# Mutations in a nanobody against YhbY

The target is the ribosome assembly RNA-binding protein YhbY from Myxococcia, possibly a single domain of it: MAPPPRPAPPLSGNQSRHLRALAHSTKPVVQVGKNGWSAGLRAEIDAALLAHELIKVRITGEAPLDSGALAVHIAAENGAAVVQTVGHTLTVYRRHPNKPKIELPKRRQGARP

The starting binder is a 120-residue nanobody (VHH): QVQLQESGGGLVQAGGSLRLSCAASGSIGRIIMNGWYRQAPGKQRELLASILSNGEIYYADSVKDRFTISRDNAKNTVYLQINSLKPEDTAVYYCNSVVQVANYYFRQYWGQGTQVTVSS

Co-folded model of the target and the binder:
């Protein structure tokens, strides 16, 4: 079993805006169905984050969890930052440890939170 | 700030049971998920079970039929009942709490761990 990922650092406002803009044209690549949170889903999300860094996860009508519950599982267990929720779709981000594809804008030091 | 203290570990023969406790104190009102992990020497920390504030529970496949997580909100304590123990369950068992500190921002707090040793 792979080591538990480190918690993602919080995204600044400009980093979140950047990621939301990039996510605008992406399609969900993971769906959450009737089985809810599971080891299989965790592994599927991990693979998708390694492949894409920025993904959308769709919660189907059969799922026994809401976007809030999904967000906490992904943050805690995949080490991904949560970017936004739109309807039943959660957008999450995790930088690839070795081959990053997405450059985030730098945090502004001294900027208002 | 959440402080967590595990207890209930010890030495037990294979086939035995233990009840682990995780008492939480401090700023506990925003805890939204509690989890139990373990780490054996030379191995990576693995998630065993979690319970969300809404009552949703998850178990890892390796422990699904033998371990039960529960929570006593009046005592701010989370339990892990660990049954039918095997030597391969020998590890330090850790609890954690996940606190929501902002919309989509979470912080994790960890206990110091309690040793479980299962003899054959």
């Amino acid at each position: 079993m792979a080591p538990p990922p480190r918690p993602a650092p919080p995204l600044s406002g400009n980093q979140s805006r950047h990621l939301r803009a990039l996510a605008h044209s992406t399609k969900p690549v993971v769906q959450v169905g009737k089985n809810g949170w599971s080891a299989g889903l965790r592994a599927e999300i991990d693979a998708a984050l390694l492949a894409h860094e920025l993904i959308k996860v769709r919660i189907t009508g059969e799922a026994p969890l809401d976007s809030g519950a999904l967000a906490v599982h992904i943050a805690a267990e995949n080490g991904a930052a949560v970017v936004q929720t739109v309807g039943h779709t959660l957008t999450v981000y995790r930088r690839h440890p070795n081959k990053p594809k997405i450059e985030l804008p730098k945090r502004r030091q001294g900027a208002r939170p | 700030q959440v402080q967590l203290q595990e207890s209930g570990g010890g030495l037990v023969q294979a086939g035995g049971s233990l009840r682990l406790s995780c008492a939480a104190s401090g700023s506990i009102g925003r805890i939204i998920m509690n989890g139990w992990y373990r780490q054996a020497p030379g191995k990576q920390r693995e998630l065993l079970a979690s319970i969300l504030s809404n009552g949703e529970i998850y178990y890892a496949d390796s422990v699904k039929d033998r371990f039960t997580i529960s929570r006593d909100n009046a005592k701010n304590t989370v339990y892990l009942q660990i049954n039918s123990l095997k030597p391969e369950d020998t590890a330090v068992y850790y609890c954690n709490s996940v606190v929501q500190v902002a919309n989509y921002y979470f912080r994790q707090y960890w206990g110091q761990g309690t040793q479980v040793t299962v003899s054959s």

The site centres on a target helix bearing A69, A71, V72, H73, A75, A76 and E77. Binder residues I32 and M33 (CDR1), L52 (CDR2), F106 and Q108 (CDR3) and framework L47 lie along it. Binder Y104 meets the target strand from V82 to T85, binder Y58 rests on target W37 and S38, and binder R45 and Y105 reach target P4 and P10, respectively.

Numbering is sequential along each chain and follows no antibody scheme. All structures and outcomes here are computed predictions, not measurements. Each trial mutates the parent sequence, meaning the best design so far, and is compared with it.

## Trial 1: Y58S+F106M

With Y58S+F106M, predicted affinity falls sharply. In the parent sequence, Y58 lies against target W37 and S38, and F106 covers target A71, V72 and A75. The variant cannot be placed reliably on the target. Losing two aromatic rings probably removes useful packing surface, though their effects cannot be separated.

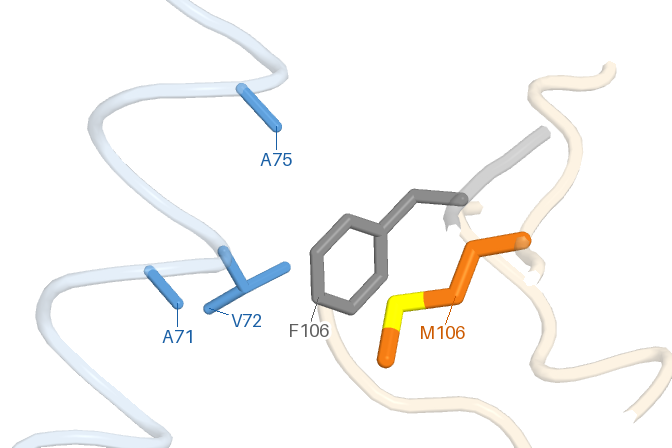
F106M is overlaid on the parent pose, with the old side chain in gray, the new one in orange and target A71, V72 and A75 in blue. Throughout, dashed lines are the polar contacts of just the one model drawn; the text counts only contacts that most of the models share.

## Trial 2: Y105Q+F106Y

Y105Q+F106Y ranks better and becomes the parent sequence. Q105 touches target P10 as the tyrosine did, so that contact seems not to need a ring. Y106 keeps an aromatic face on target V72 and A75 but no longer meets A71. These contacts do not explain the gain, and neither mutation is tested alone.

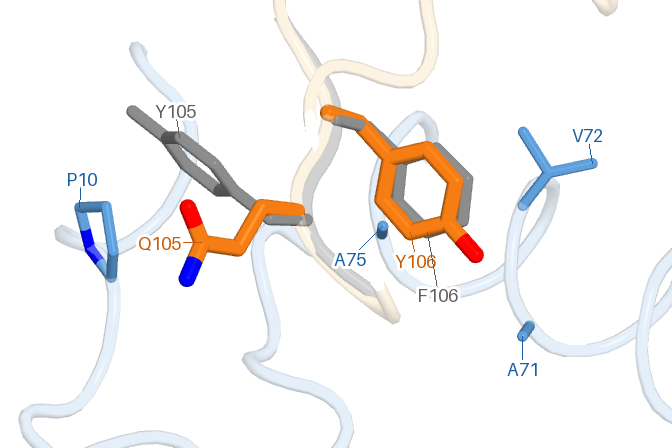
F106Y and Y105Q are shown with target P10, A71, V72 and A75.

## Trial 3: M33A+L52Y

M33A+L52Y is a much poorer predicted binder. Beforehand, M33 sits on target V72 and L52 on target A69; afterwards, the binding pose is uncertain. Alanine lacks methionine's nonpolar reach and may leave V72 less covered, while tyrosine adds bulk nearby. Either mutation, or their combination, could be responsible.

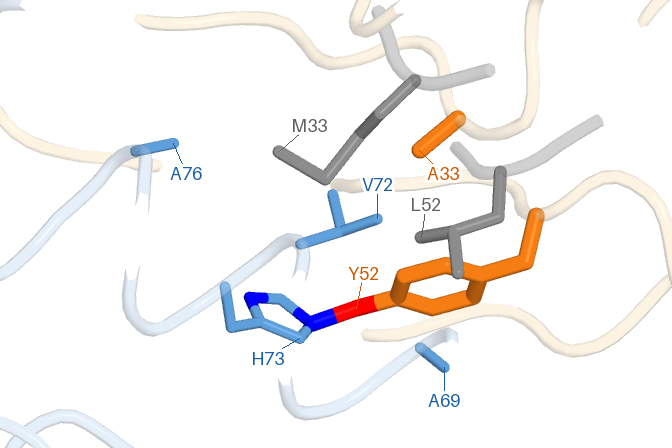
L52Y and M33A appear beside target A69, V72, H73 and A76.

## Trial 4: Y104D+Q108V

Y104D+Q108V is expected to reduce affinity greatly. Y104 normally lies across target V82, V83 and Q84 and hydrogen-bonds to T85, while Q108 touches target A76 and bonds to its backbone. The variant has no dependable pose to inspect. Aspartate offers less packing surface and valine's side chain cannot hydrogen-bond, so both sites plausibly suffer.

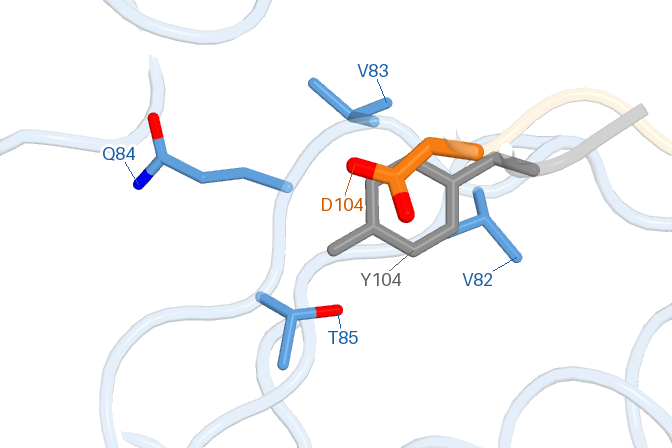
Y104D is shown against target V82, V83, Q84 and T85.

## Trial 5: I32R

Predicted affinity rises with I32R, which is carried forward. Both isoleucine and arginine contact target V72. Arginine's aliphatic stem can provide such packing while its charged tip stays in water, which might suit a partly exposed position. No new hydrogen bond or salt bridge appears, however, so the contacts leave the gain unexplained.

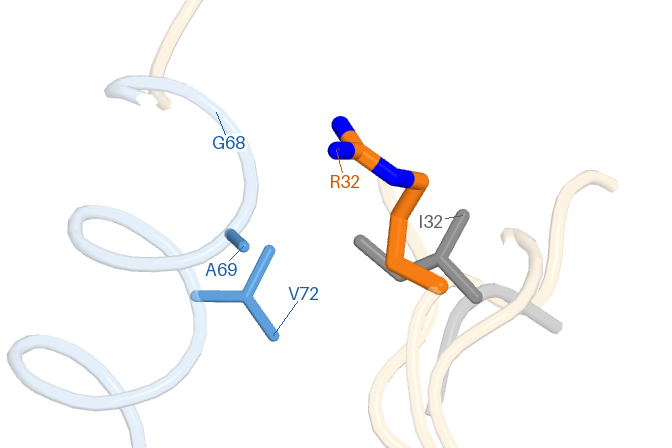
I32R is drawn with target G68, A69 and V72.

## Trial 6: E56N+Y106L

E56N+Y106L ranks far worse. E56 rests against target L65, whereas N56 only grazes target P64. L106 still meets target V72 and A75, but without a broad, flat ring. Elsewhere, binder Y94 leaves target M1 and binder Y104 loses a hydrogen bond to target T85. The missing charge at 56, the altered shape at 106, or both may loosen the fit.

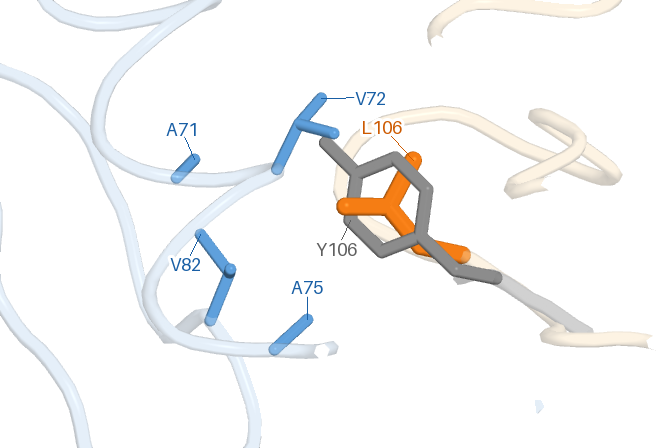
Y106L is shown among target A71, V72, A75 and V82.

## Trial 7: Y58W+Y106P

Predicted affinity decreases steeply with Y58W+Y106P. The parent's Y58 contacts target W37 and S38, and its Y106 contacts target V72 and A75; the variant's placement is too uncertain to assign contacts. Proline removes the aromatic ring and constrains the CDR3 backbone, while tryptophan needs more room. Either could disturb the interface.

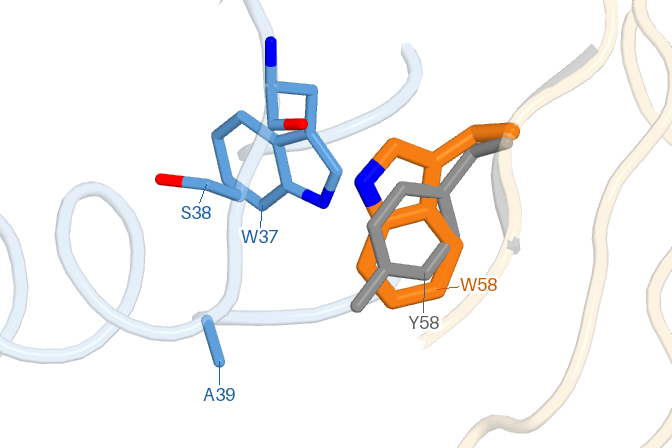
Y58W is superimposed on the parent pose near target W37, S38 and A39.

## Trial 8: Y104Q+Q105L

Y104Q+Q105L is a poorer predicted binder. Q104 keeps target V82 and a hydrogen bond to T85, but gives up V83, Q84 and the bond to the T85 backbone. L105 touches target P10 as before, while binder R45 and W110 lose target P4. Thinner coverage of the strand is a likely contributor, although an effect of L105 cannot be excluded.

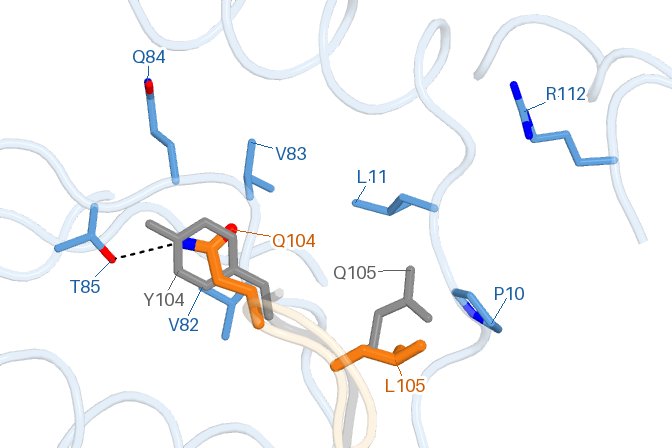
Y104Q and Q105L appear with target P10, L11, V82 to T85 and R112.

## Trial 9: R32P+L52Q

R32P+L52Q is expected to reduce affinity. P32 retains the contact with target V72. Where L52 leans on target A69 and H73, Q52 still touches A69 and hydrogen-bonds to its backbone and to H73. The new bonds may not repay the cost of taking an amide out of water, or proline may strain CDR1.

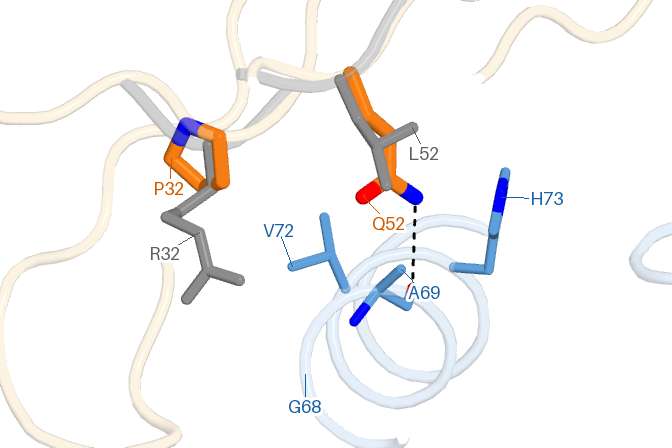
L52Q and R32P are shown beside target G68, A69, V72 and H73.

## Trial 10: Y104D

With Y104D alone, predicted affinity falls. Aspartate preserves the hydrogen bonds to target T85 and the contact with V82, but lacks tyrosine's packing against V83 and Q84. Binder Y94 also loses target M1. Since the bonds survive, the loss probably reflects the missing ring across the strand, perhaps with a cost for partly burying a charge.

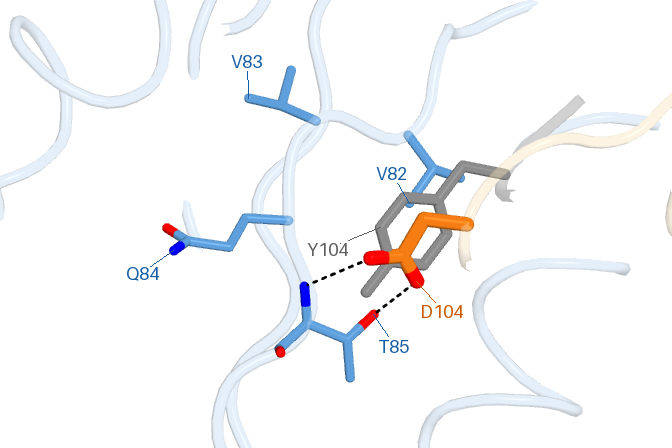
Y104D is drawn alongside the target strand from V82 to T85.

## Trial 11: L52F+Y104Q

L52F+Y104Q ranks much worse. F52 adds target V72 to leucine's A69 and H73 contacts. Q104 keeps target V82 and Q84 and bonds to the Q84 backbone, but loses V83 and the bonds to T85.

Binder Y58, Q105 and Y106 gain contacts with target H73, the L11 backbone and V82, respectively, while binder R32 leaves target V72. The additions apparently fail to offset the altered hold on the strand, though F52 may carry its own cost.

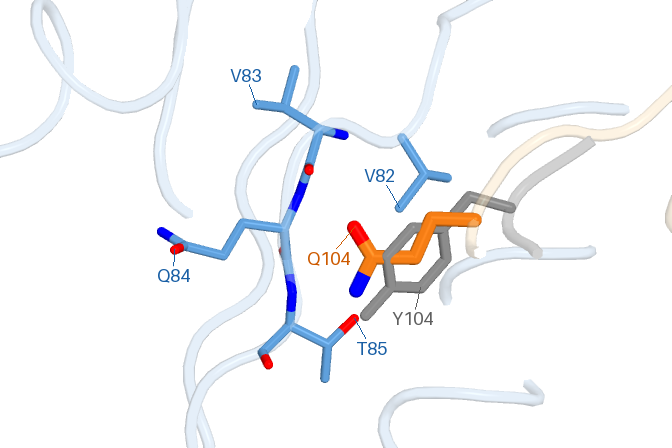
Y104Q is shown with target V82, V83, Q84 and T85.

## Trial 12: R32Y+Q108I

Predicted affinity decreases with R32Y+Q108I. The pose shifts: Y32 trades target V72 for A69 and H73, hydrogen-bonding to the latter, and I108 meets target V72 in place of glutamine's packing and backbone bond at A76. Binder Y104 and Y106 now reach target D66, while binder M33, R45 and L52 lose target V72, P4 and A69, respectively. The rearrangement seems to give up more than it gains, and cannot be assigned to one mutation.

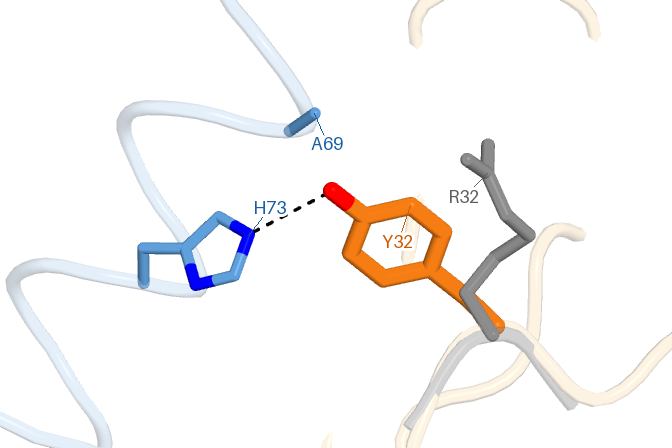
R32Y is shown near target A69 and H73, with the parent binder laid onto the variant's pose.

## Trial 13: R32F+L52V

R32F+L52V is a far poorer predicted binder. R32 contacts target V72 and L52 contacts target A69 and H73 in the parent sequence, but no trustworthy pose emerges for the variant. Valine may be too short to reach the helix, or a rigid phenyl ring may fit less readily than flexible arginine.

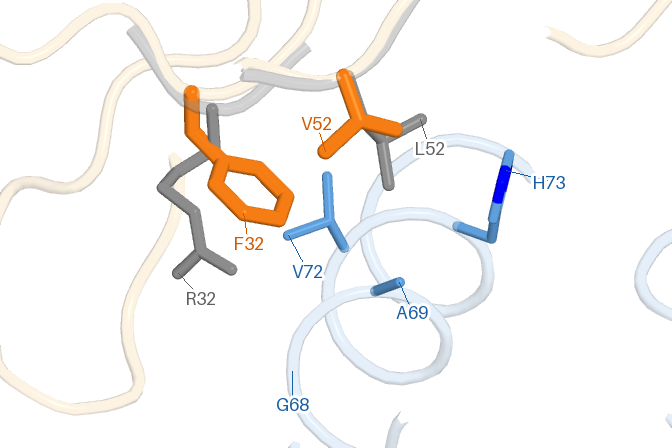
R32F and L52V are overlaid on the parent pose beside target G68, A69, V72 and H73.

## Trial 14: R32W+Y58F

R32W+Y58F is expected to reduce affinity substantially. W32 stays on target V72. F58 moves from tyrosine's partners, target W37 and S38, to L65 and H73, and binder S50 gains a hydrogen bond to target H73. The tyrosine hydroxyl may help orient ring 58 toward W37, but tryptophan's bulk at 32 is an equally possible cause.

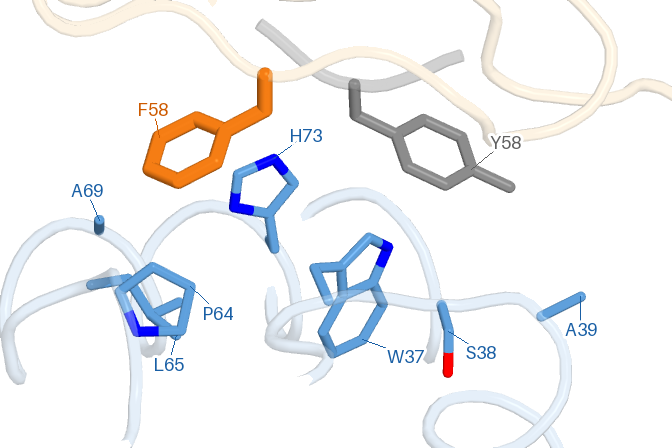
Y58F is drawn with target residues including W37, S38, L65 and H73.

## Trial 15: L52Y+R107V

Predicted affinity increases with L52Y+R107V, and both mutations join the parent sequence. In a shifted pose, Y52 covers target D66, G68 and A69, where leucine met A69 and H73. Binder M33 gains target A69, binder E56 bonds to the target D66 backbone, and binder R32 leaves target V72.

Small glycine and alanine residues plausibly let a ring lie close to the helix. Position 107 makes no persistent target contact before or after, but could affect loop shape or charge. L52Y also occurs in trial 3, so its value may depend on the surrounding residues.

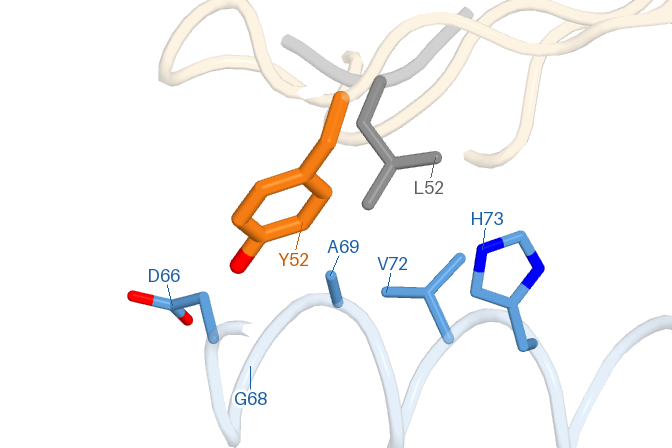
L52Y is shown with target D66, G68, A69, V72 and H73.

## Trial 16: Q108V

Q108V alone ranks far worse. Glutamine touches target A76, and valine touches both A75 and A76. Binder Y52 swaps target G68 for packing and a hydrogen bond at H73, and binder Y104 adds packing on target T85. Meanwhile, binder M33 loses target A69 and binder E56 loses target L65.

Q108 has no hydrogen bond to A76 in this parent, so losing that bond is not the explanation. A branched, nonpolar side chain may instead alter how the binder sits along the helix.

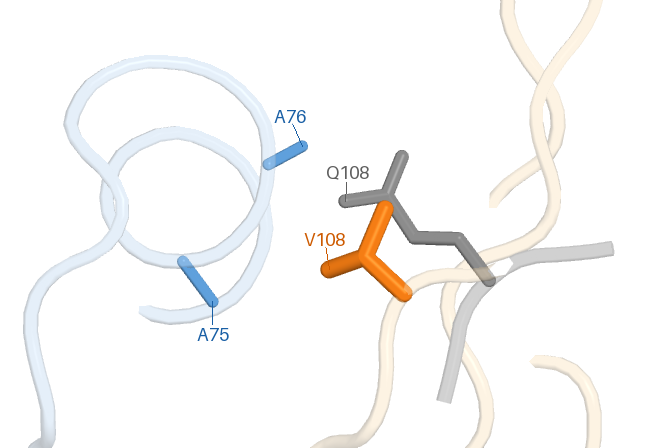
Q108V appears next to target A75 and A76.

## Trial 17: Y104D+Q108V

On the current parent sequence, Y104D+Q108V makes predicted affinity fall sharply. D104 hydrogen-bonds to target T85 and keeps V82 and Q84 but loses V83, while V108 adds target A75 to A76. The pose shifts, with binder Y52 leaving target G68 and bonding to H73, and binder Y106 gaining target A71 and V82. Binder M33 loses target A69, and binder Y37 loses its bond to target E77. Each mutation is unfavorable alone, so both probably contribute.

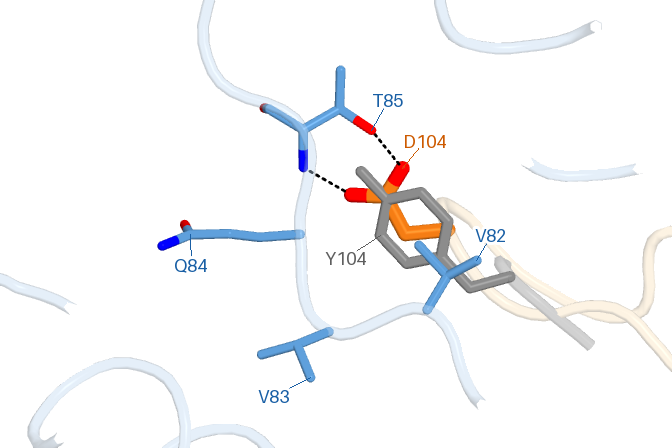
Y104D is pictured with target V82, V83, Q84 and T85.

## Trial 18: M33A+Q108V

M33A+Q108V is a much poorer predicted binder. M33 spans target A69, V72 and H73, whereas A33 reaches only V72; V108 again adds target A75. As the pose shifts, binder Y52 moves from target G68 to H73, binder E56 loses target L65 and the D66 backbone, and binder Q105 bonds to the target L11 backbone. Reduced helix coverage may matter, but Q108V alone already gives a large loss.

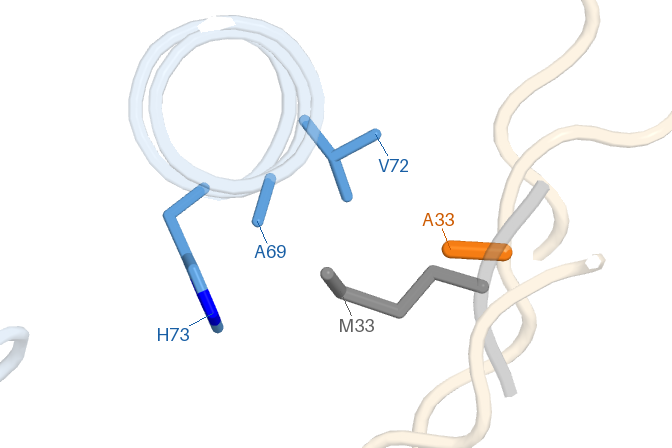
M33A is shown facing target A69, V72 and H73.

## The resulting design

The best design comes from trial 15 and carries I32R+L52Y+Y105Q+F106Y+R107V. It ranks far better than the starting nanobody, and its interface is predicted with confidence.

Its sequence is: QVQLQESGGGLVQAGGSLRLSCAASGSIGRIRMNGWYRQAPGKQRELLASIYSNGEIYYADSVKDRFTISRDNAKNTVYLQINSLKPEDTAVYYCNSVVQVANYQYVQYWGQGTQVTVSS

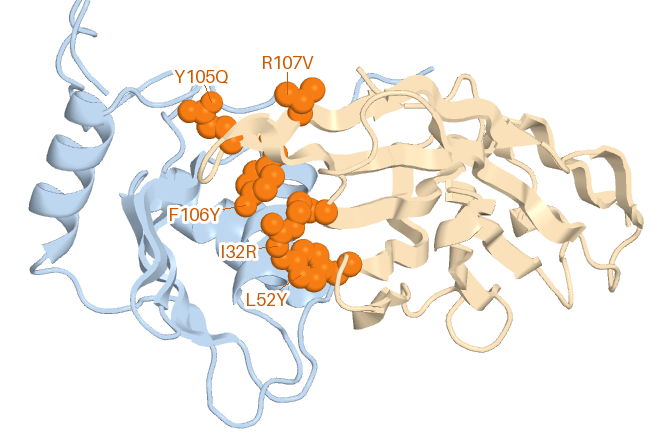
The whole complex is shown with the target in pale blue, the binder in pale orange and side chains that differ from the start as orange spheres.

## What YhbY wants from a binder

The predictions favor broad packing over the target helix and strand, supported by hydrogen bonds. Single mutations give the clearest evidence. At binder 104, tyrosine covers target V82 to Q84 and bonds to the T85 backbone, and aspartate ranks worse despite keeping that bond. At 108, glutamine beside target A76 is strongly preferred to valine. At 32, arginine is preferred to isoleucine, although it lacks a steady target contact in the final pose.

Paired mutations suggest, less firmly, a long nonpolar M33 over target A69, V72 and H73, an aromatic Y106 on target V72 and A75, and Y52 over target G68 and A69, accompanied by V107. They also support keeping binder E56 by target L65 and D66, and binder Y58 on target W37. Glutamine suffices at 105, against target P10. Binder Y37 and L47 on target E77, R45 on P4, Y94 on M1 and V98 on V72 complete the interface but remain untested.

The predictions argue against smaller polar residues at 104 and β-branched residues at 108. Every variant with alanine at 33, a nonaromatic residue at 106, or proline or an aromatic residue at 32 also ranks worse, though always alongside another mutation. Extra contacts alone are a poor guide: each variant that gains a hydrogen bond to target H73 is a poorer predicted binder than its parent sequence.